# Reshaping a minibinder against a Methylobacterium integron protein

The target was an integron protein from an unclassified Methylobacterium, or possibly one domain of it, with this sequence: MNVPILMRGAIGEDACSETGKVIEVDPGIESFLPVQSGPGETPFREIGRLHNGDAVKVCEKIGPWIGIVYGSAPLGCRTTILVPVEQAYTGPCDHGWIMARNVNIDTK

The starting design was an 84-residue minibinder: MSKKKLSKKGRKVESKKLRKELKKILDSYLELARKSGVSELRIRILRRAFENAIKEIEHSSLEELEKMKRSLYKQYREMKEEAQ

Here is the predicted structure of the unmutated complex.
């Protein structure tokens, strides 16, 4: 069951307002942070994997869960386009949900 | 773990009970989200996702209903702590 990432932003603004790096993933040879299909565990499921130091764009927050866009695409992730009405992310990059505790927000 | 030797009729009764409990927890979770500033569009999307998941679990899958109940209650508590 997938819960879409919702976006909203005026022209010239990034609709995913903050960027950060993944932190606090338990160390180990095959350690990873599961990216969930929705903001929680069950009934949501793992749809991706992240590691300490991976870059993410933070688009929204529901309690301790944040909706992120991550990865790359040849023409970018399209998070900086005009999105005047709250709507689902339909861009080419990966997206999903992780806990806010696992992201260190970049300072400006 | 409790004994799981329920009859077919007993499993249907327990399934209906768990589904009812799940819907109550879901309502509480979504109301907390609304009070925490989550948009009405987001609320509708979340409700739809959870309700579809509950519907997809068949009556014979009591274990999955219980797992979902525990998970949703945990999510509710985590949001409540964040809101305080």
């Amino acid at each position: 069951m997938n819960v879409p990432i919702l976006m909203r932003g005026a022209i010239g603004e990034d609709a995913c307002s903050e960027t950060g790096k993944v932190i606090e993933v338990d160390p180990g040879i095959e350690s990873f942070l599961p990216v969930q299909s929705g903001p929680g565990e069950t009934p949501f499921r793992e749809i991706g994997r992240l590691h300490n130091g991976d870059a993410v764009k933070v688009c929204e927050k529901i309690g301790p869960w944040i909706g992120i866009v991550y990865g790359s695409a040849p023409l970018g992730c399209r998070t900086t386009i005009l999105v005047p009405v709250e709507q689902a992310y339909t861009g080419p990059c990966d997206h999903g949900w992780i806990m806010a505790r696992n992201v260190n927000i970049d300072t400006k | 773990m409790s004994k799981k030797k329920l009859s077919k009729k007993g499993r249907k009764v327990e399934s209906k009970k768990l589904r009812k409990e799940l819907k109550k927890i879901l309502d509480s979770y979504l109301e907390l989200a609304r009070k925490s500033g989550v948009s009405e569009l987001r609320i509708r999307i979340l409700r739809r996702a959870f309700e579809n998941a509950i519907k997809e679990i068949e009556h014979s899958s009591l274990e999955e209903l219980e797992k979902m109940k525990r998970s949703l209650y945990k999510q509710y508590r985590e949001m409540k702590e964040e809101a305080q």

The site on the target combined loops and strands. It included the N-terminal stretch from M1 to L6, a loop from P39 to F44, and a segment from E60 to W65, with E86 and W97 also within reach. The binder met this surface mainly through its second and third helices.

Every structure here was computed, and every effect came from comparing predicted interfaces, not from measurement. Each round was judged against the baseline, the best design up to that point. Mutated positions always belong to the binder, and the residues they touch to the target.

## Round 1: Q to W at position 75, E to H at position 82

In the third helix, Q75 lay against target G40 and hydrogen-bonded to the backbone of E41, while E82 formed a salt bridge with K61 and touched G63. Predicted affinity decreased sharply. W75 reached P39, I62 and P64 and bonded to the I62 backbone, but H82 only grazed K61. Binder S71 and K74 also lost their hold on target T42 and E41, suggesting that the bulky indole had displaced the helix from that loop.

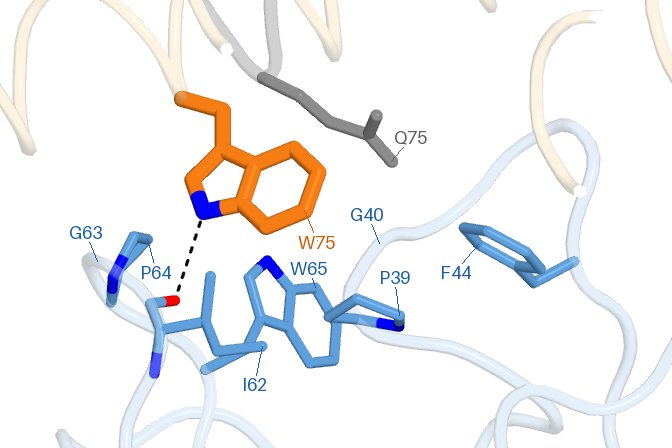
Q to W at position 75 near target P39, G40, I62 and P64, with the old side chain gray, the new one orange and target residues blue. Here and below, any dashes link polar atoms that lie close in one sampled model; a bond that most other predictions lack is treated as absent in the text.

## Round 2: R to Y at position 42, S to P at position 71

R42, in the second helix, paired with target E60, bonded to the P4 backbone and packed against L6, I62 and W97. S71, in the third, touched T42 and bonded to its backbone. Predicted affinity was essentially unchanged. Y42 kept the packing, added V3 and bonded to the backbones of P4 and L6, whereas P71 scarcely met T42. Gains may have offset losses, and the starting design remained the baseline.

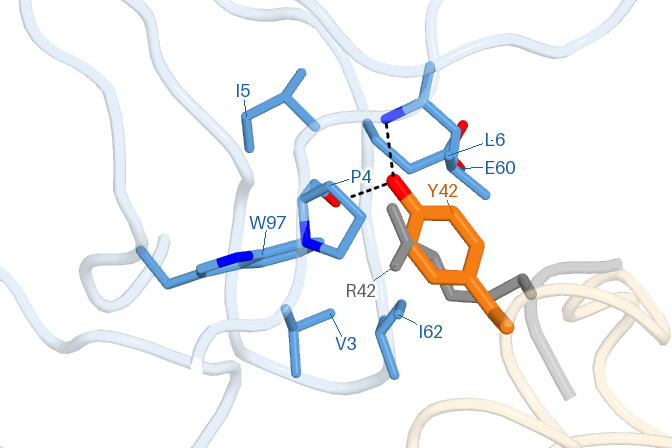
R to Y at position 42, with target V3, P4, L6, E60, I62 and W97.

## Round 3: K to E at position 67, E to P at position 82

K67 rested on target T42, and E82 supplied the salt bridge to K61. The mutations left predicted affinity about level. E67 still touched T42, despite sitting near the like charge of E41, and P82 made no lasting contact. The K61 bridge, at the binder's tip, therefore seemed dispensable.

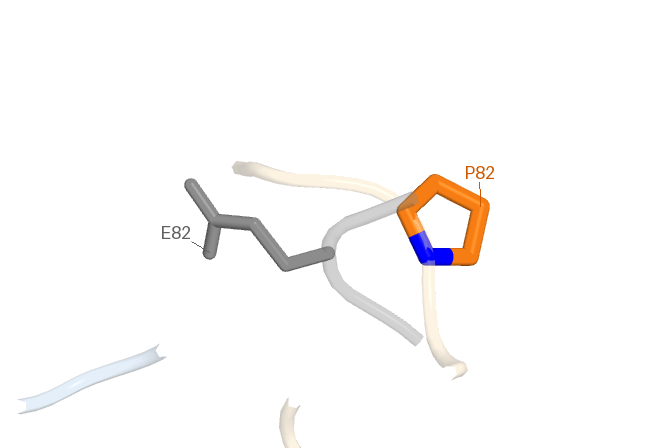
E to P at position 82, with the old binder overlaid on the new pose and no target residue near enough to draw.

## Round 4: R to K at position 42, M to E at position 68

R42 spanned target P4, L6, E60, I62 and W97, while M68, in the third helix, covered T42 and P43. Predicted affinity decreased. K42 preserved most of the arginine's contacts but missed W97, and E68 retained only P43. A carboxylate is a poor partner for a proline ring, so position 68 was a plausible, though unproven, source of the loss.

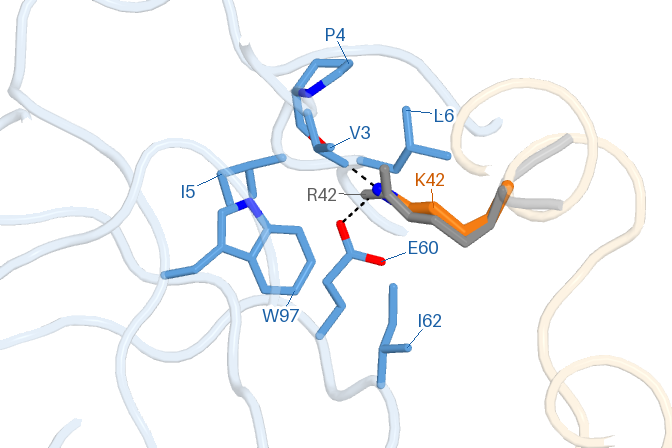
R to K at position 42, with target P4, L6, E60, I62 and W97.

## Round 5: Y to R at position 29, E to D at position 56

Y29, in the first helix, only brushed target P39 and I62, and E56, in the second, had a similarly faint contact with M1. A large decrease in predicted affinity followed, with no reliable binding arrangement. Such marginal contacts did not explain it, although the mutations may have disturbed the binder's own fold.

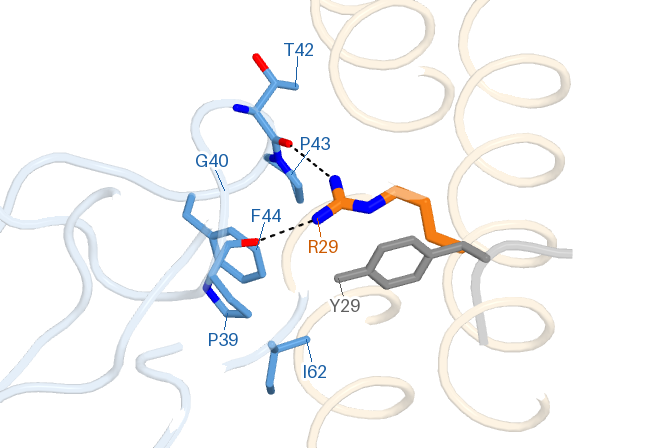
Y to R at position 29, with target P39, F44 and I62 among the residues shown.

## Round 6: F to M at position 50, S to H at position 71

F50, in the second helix, packed against target P43 and F44, and S71 bonded to the neighboring T42 backbone. Predicted affinity decreased steeply, and the binder could not be placed with confidence. Methionine lacks a flat ring to lay against proline and phenylalanine, and histidine needs more room than serine. Either could have upset the fit to this loop.

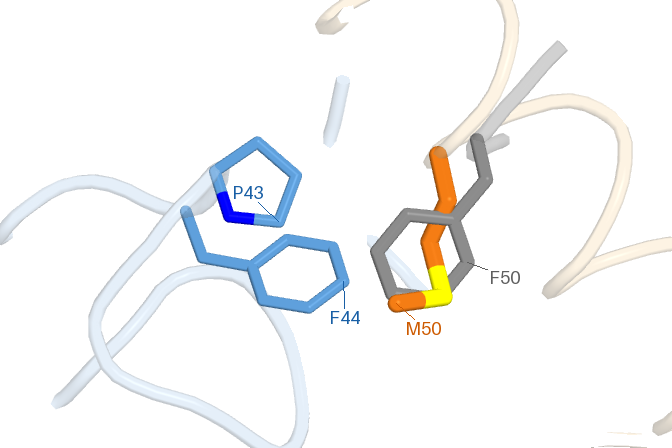
F to M at position 50, beside target P43 and F44.

## Round 7: A to F at position 53, M to S at position 79

A53, in the second helix, sat against target P43, and M79, in the third, lay on I62 and G63. This pair also decreased predicted affinity greatly and yielded no dependable complex. Phenylalanine may have overfilled a space suited to a methyl group, while serine removed nonpolar bulk elsewhere.

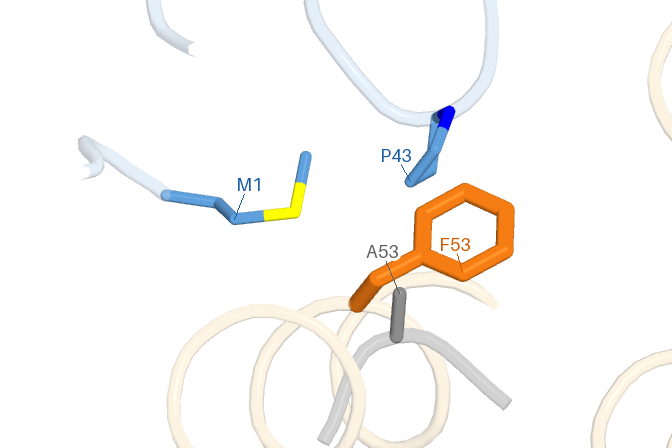
A to F at position 53, beside target M1 and P43.

## Round 8: E to K at position 78, E to F at position 82

Late in the third helix, E78 packed on target P64, and E82 engaged K61 and G63. The result was a decrease in predicted affinity. K78 made only glancing contact with E41, P64 and M99, while F82 settled on G63 and P64. Since the K61 bridge had seemed expendable in round 3, looser packing at 78 or an awkward ring at 82 was the likelier cause.

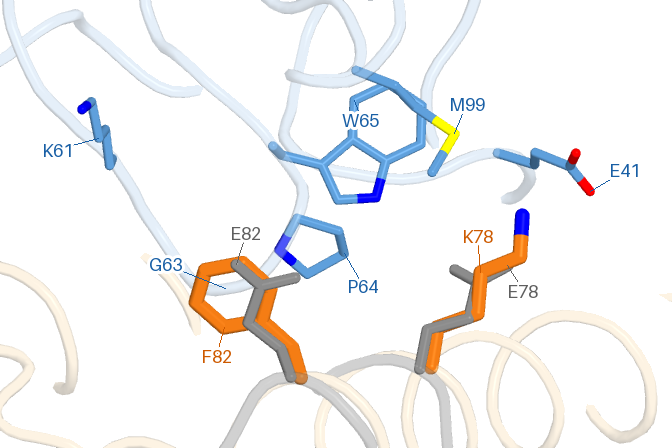
E to K at position 78 and E to F at position 82, with target E41, K61, G63, P64 and M99.

## Round 9: R to I at position 42, L to Y at position 46

R42 reached target P4, L6, E60, I62 and W97. One helical turn along, L46 nestled among V3, P39 and I62. Predicted affinity decreased heavily, and no trustworthy pose emerged. Position 42 had already accepted a very different side chain, so suspicion fell on forcing a larger, hydroxyl-bearing ring into the leucine's nonpolar niche.

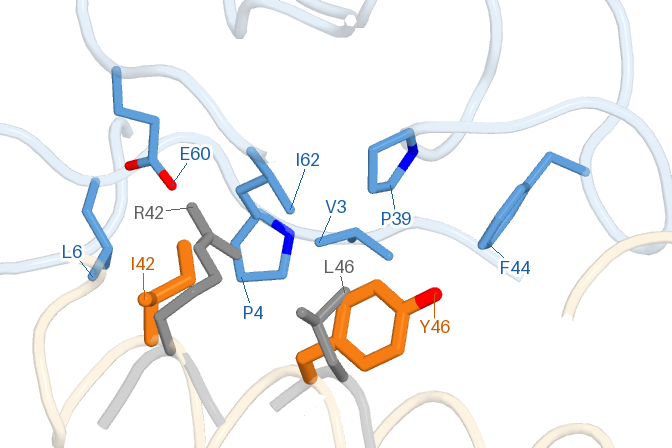
R to I at position 42 and L to Y at position 46, with target V3, P4, L6, P39, E60 and I62.

## Round 10: E to D at position 78, M to S at position 79

E78 and M79 together covered target I62, G63 and P64. Shortening both decreased predicted affinity. D78 and S79 hardly reached this surface, and binder K67 and K74 lost their contacts with target T42 and E41. The short polar side chains probably left the third helix poorly supported.

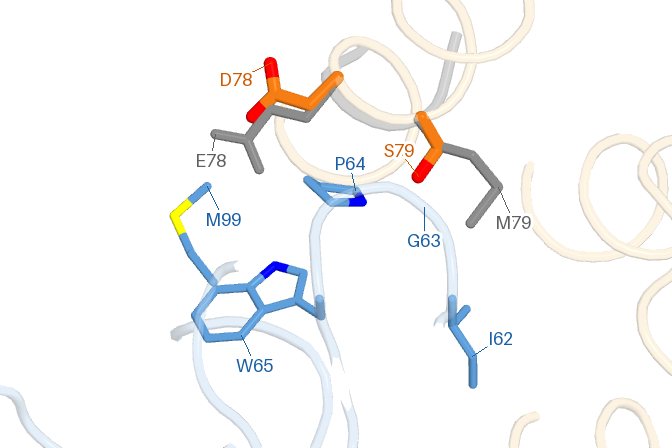
E to D at position 78 and M to S at position 79, with target I62, G63 and P64.

## Round 11: S to Q at position 71, E to V at position 78

S71 bonded to the target's T42 backbone, and E78 leaned on P64. Here too, predicted affinity decreased. V78 kept the P64 contact, but Q71 only skimmed E41 and T42, and binder K74 and Q75 lost contacts with the same loop. Together with the histidine and proline variants, this suggested that position 71 had room only for a compact residue.

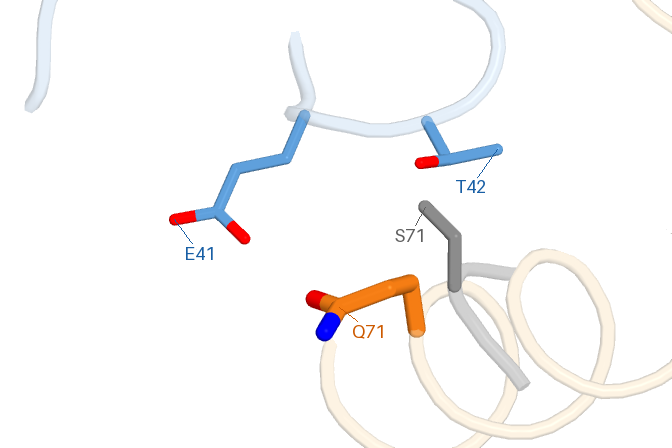
S to Q at position 71, beside target E41 and T42.

## Round 12: A to V at position 49, Q to N at position 75

A49, in the second helix, touched target M1, and Q75 contacted G40 and the E41 backbone. Predicted affinity increased, and this design became the baseline. V49 packed against V3 and F44, while N75 hydrogen-bonded to W65 and the P39 backbone. Valine appeared to fill a nonpolar gap and the shorter amide to fit between two polar partners, though their contributions could not be separated.

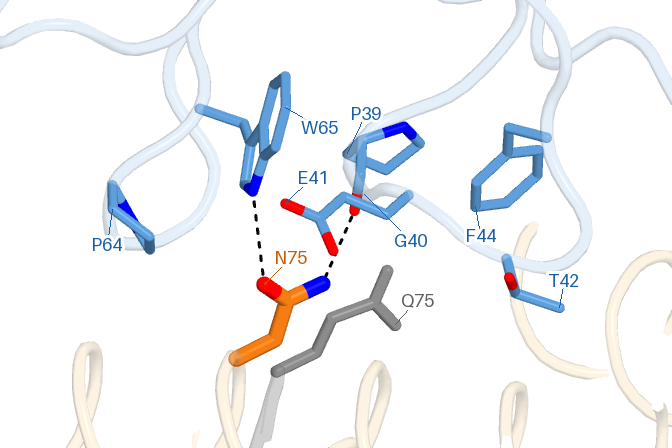
Q to N at position 75, with target P39, G40, E41 and W65.

## Round 13: L to F at position 41, V to S at position 49

L41, early in the second helix, packed on target L6 and E86, and the new V49 lay on V3 and F44. Predicted affinity decreased relative to the new baseline. F41 kept both of the leucine's partners, but S49 barely reached N2 and V3, and binder L46 lost its contact with V3. The pattern pointed to a need for nonpolar bulk at 49.

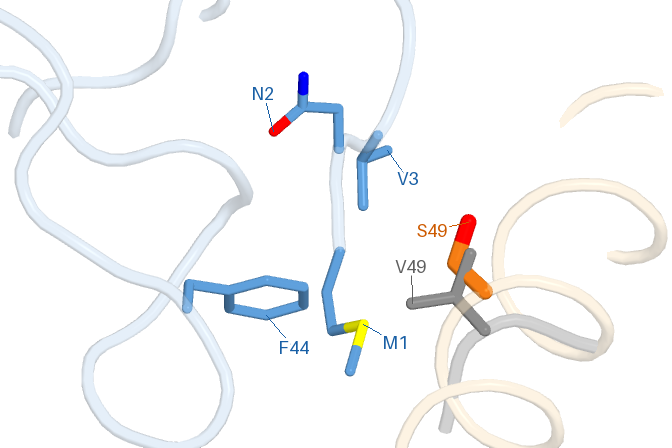
V to S at position 49, with target M1, N2, V3 and F44.

## Round 14: L to D at position 41, M to R at position 68

L41 lay against target L6 and E86, and M68 against T42 and P43. Introducing the two charges caused a large decrease in predicted affinity. D41 gave up its packing and faced the like charge of E86, R68 lost P43, and binder N75 no longer bonded to P39. Both sites seemed to prefer uncharged side chains, consistent with the glutamate tried at 68.

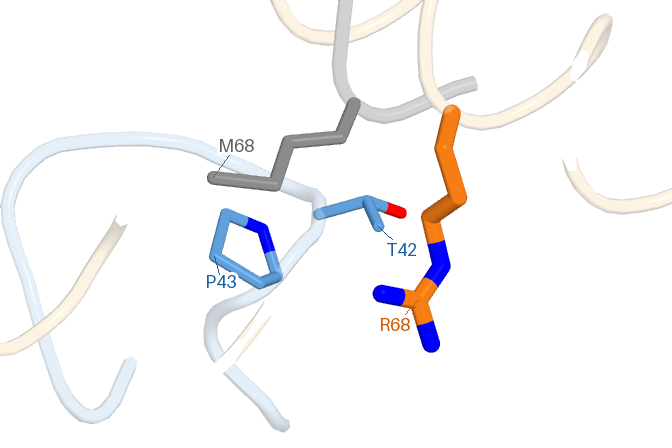
M to R at position 68, beside target T42 and P43.

## Round 15: R to A at position 42, K to D at position 74

R42 still held its broad set of contacts, including the salt bridge to target E60, and K74, in the third helix, formed another with E41. Predicted affinity increased, and both mutations entered the baseline. A42 only grazed L6 and E60, and D74 had no persistent partner. Binder V38 gained a contact with target I62 as M79 lost one. These changes did not readily explain the gain, but they showed that the prediction depended on neither salt bridge.

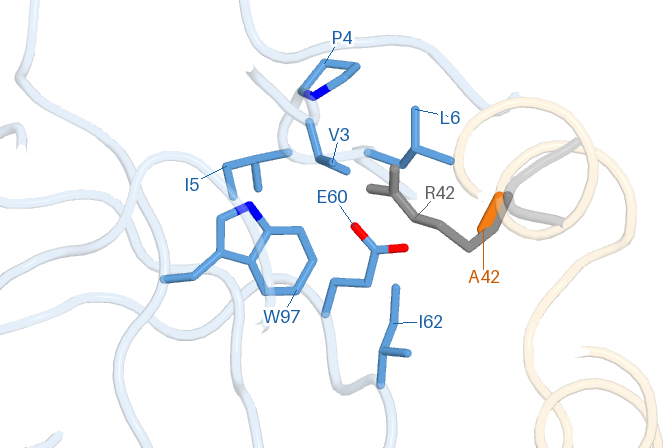
R to A at position 42, with target P4, L6, E60, I62 and W97.

## Round 16: F to Y at position 50, N to E at position 52

F50 packed on target P43 and F44, while nearby N52 now barely met M1. There was no appreciable change in predicted affinity, and the baseline stood. Y50 kept both contacts, and E52 remained peripheral. Set beside the methionine variant, this was consistent with a preference for an aromatic ring at 50.

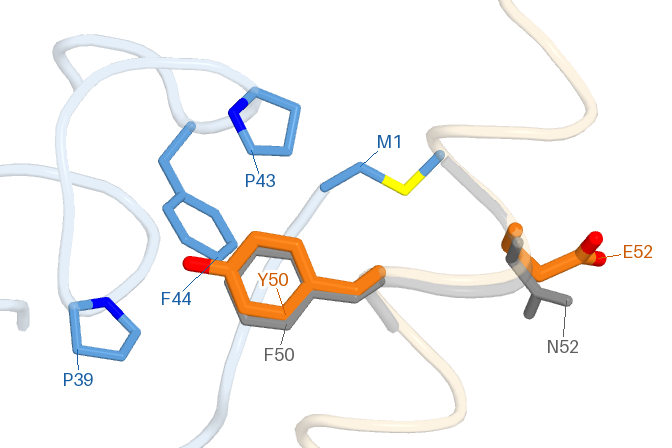
F to Y at position 50 and N to E at position 52, with target M1, P43 and F44.

## Round 17: I to F at position 57, M to F at position 68

I57, in the second helix, had no stable contact with the target, and M68 covered T42 and P43. With the two phenylalanines came an increase in predicted affinity, and both were carried forward. F57 reached M1, T42 and P43, while F68 retained the methionine's partners. The rings probably enclosed the loop more fully, though neither was tried alone.

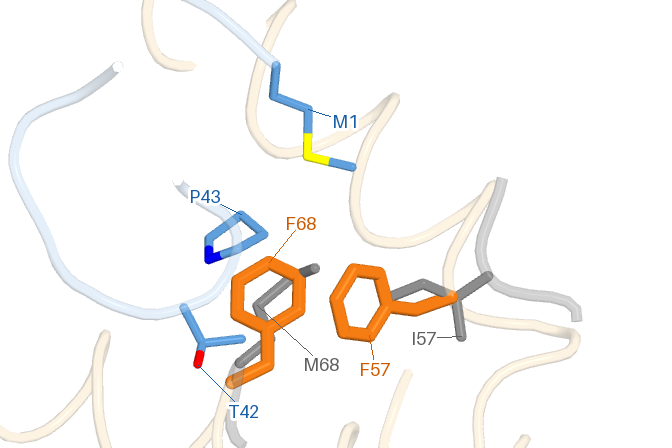
I to F at position 57 and M to F at position 68, with target M1, T42 and P43.

## Round 18: E to P at position 56, F to W at position 68

E56 lay just within reach of target M1, and F68 packed on T42 and P43. Predicted affinity decreased drastically, leaving no credible placement of the binder. Proline could have broken the second helix, and tryptophan could have crowded the loop. Aspartate, also a poor helix former, had accompanied a similar result at position 56.

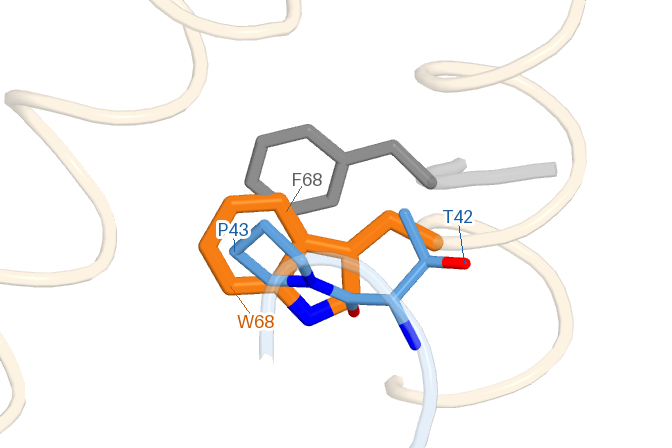
F to W at position 68, beside target T42 and P43.

## Round 19: K to A at position 67, E to A at position 78

K67 touched target T42, and E78 touched P64. Predicted affinity held roughly steady, so neither alanine was kept. A67 largely withdrew from T42, but A78 still packed on P64, suggesting that this contact needed neither a charge nor a long side chain.

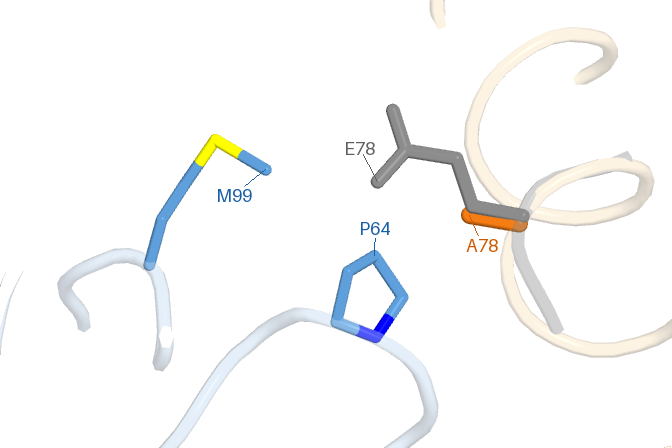
E to A at position 78, with target P64 and M99.

## The resulting design

The best design overall came from round 17: MSKKKLSKKGRKVESKKLRKELKKILDSYLELARKSGVSELAIRILRRVFENAIKEFEHSSLEELEKFKRSLYDNYREMKEEAQ

It differed from the start by A42, V49, F57, F68, D74 and N75. Its predicted affinity was far higher, and its interface was modelled with confidence.

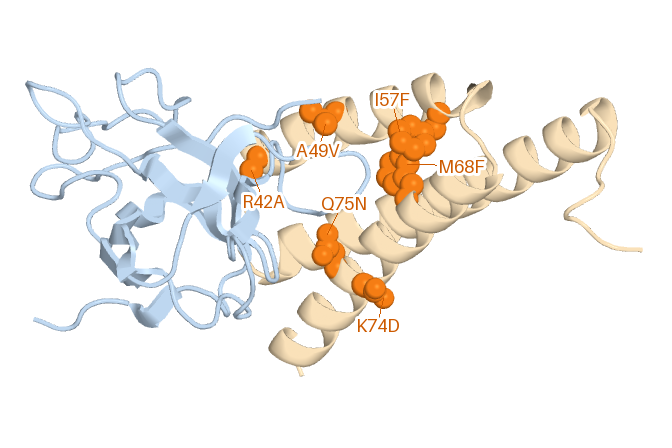
The whole final complex, with the target pale blue, the binder pale orange and side chains that differ from the start as orange spheres.

## What the target wants from a binder

The predictions favored nonpolar packing around the target's T42, P43 and F44 and along its N-terminal stretch. On the binder, that meant phenylalanine or tyrosine at 50, phenylalanine at 57 and 68, and a small alanine at 53. Valine at 49 and leucine at 46 covered target V3, while L41 and I45 covered L6, and M79 rested on G63.

The favored polar contacts came from short side chains. Binder N75 bonded to target P39 and W65, S71 to the backbone of E41 and T42, and S39 to E86. Salt bridges to target E41, E60 and K61 appeared optional, and binder positions 42 and 67 tolerated quite different residues.

Because mutations came in pairs, the cautions remain inferences. The predictions disfavored designs with aspartate at 41, either charge at 68, serine at 49 or 79, or poor helix formers at 56. They also went against oversized residues in close quarters: tyrosine at 46, phenylalanine at 53, histidine or glutamine at 71, and tryptophan at 68 or 75.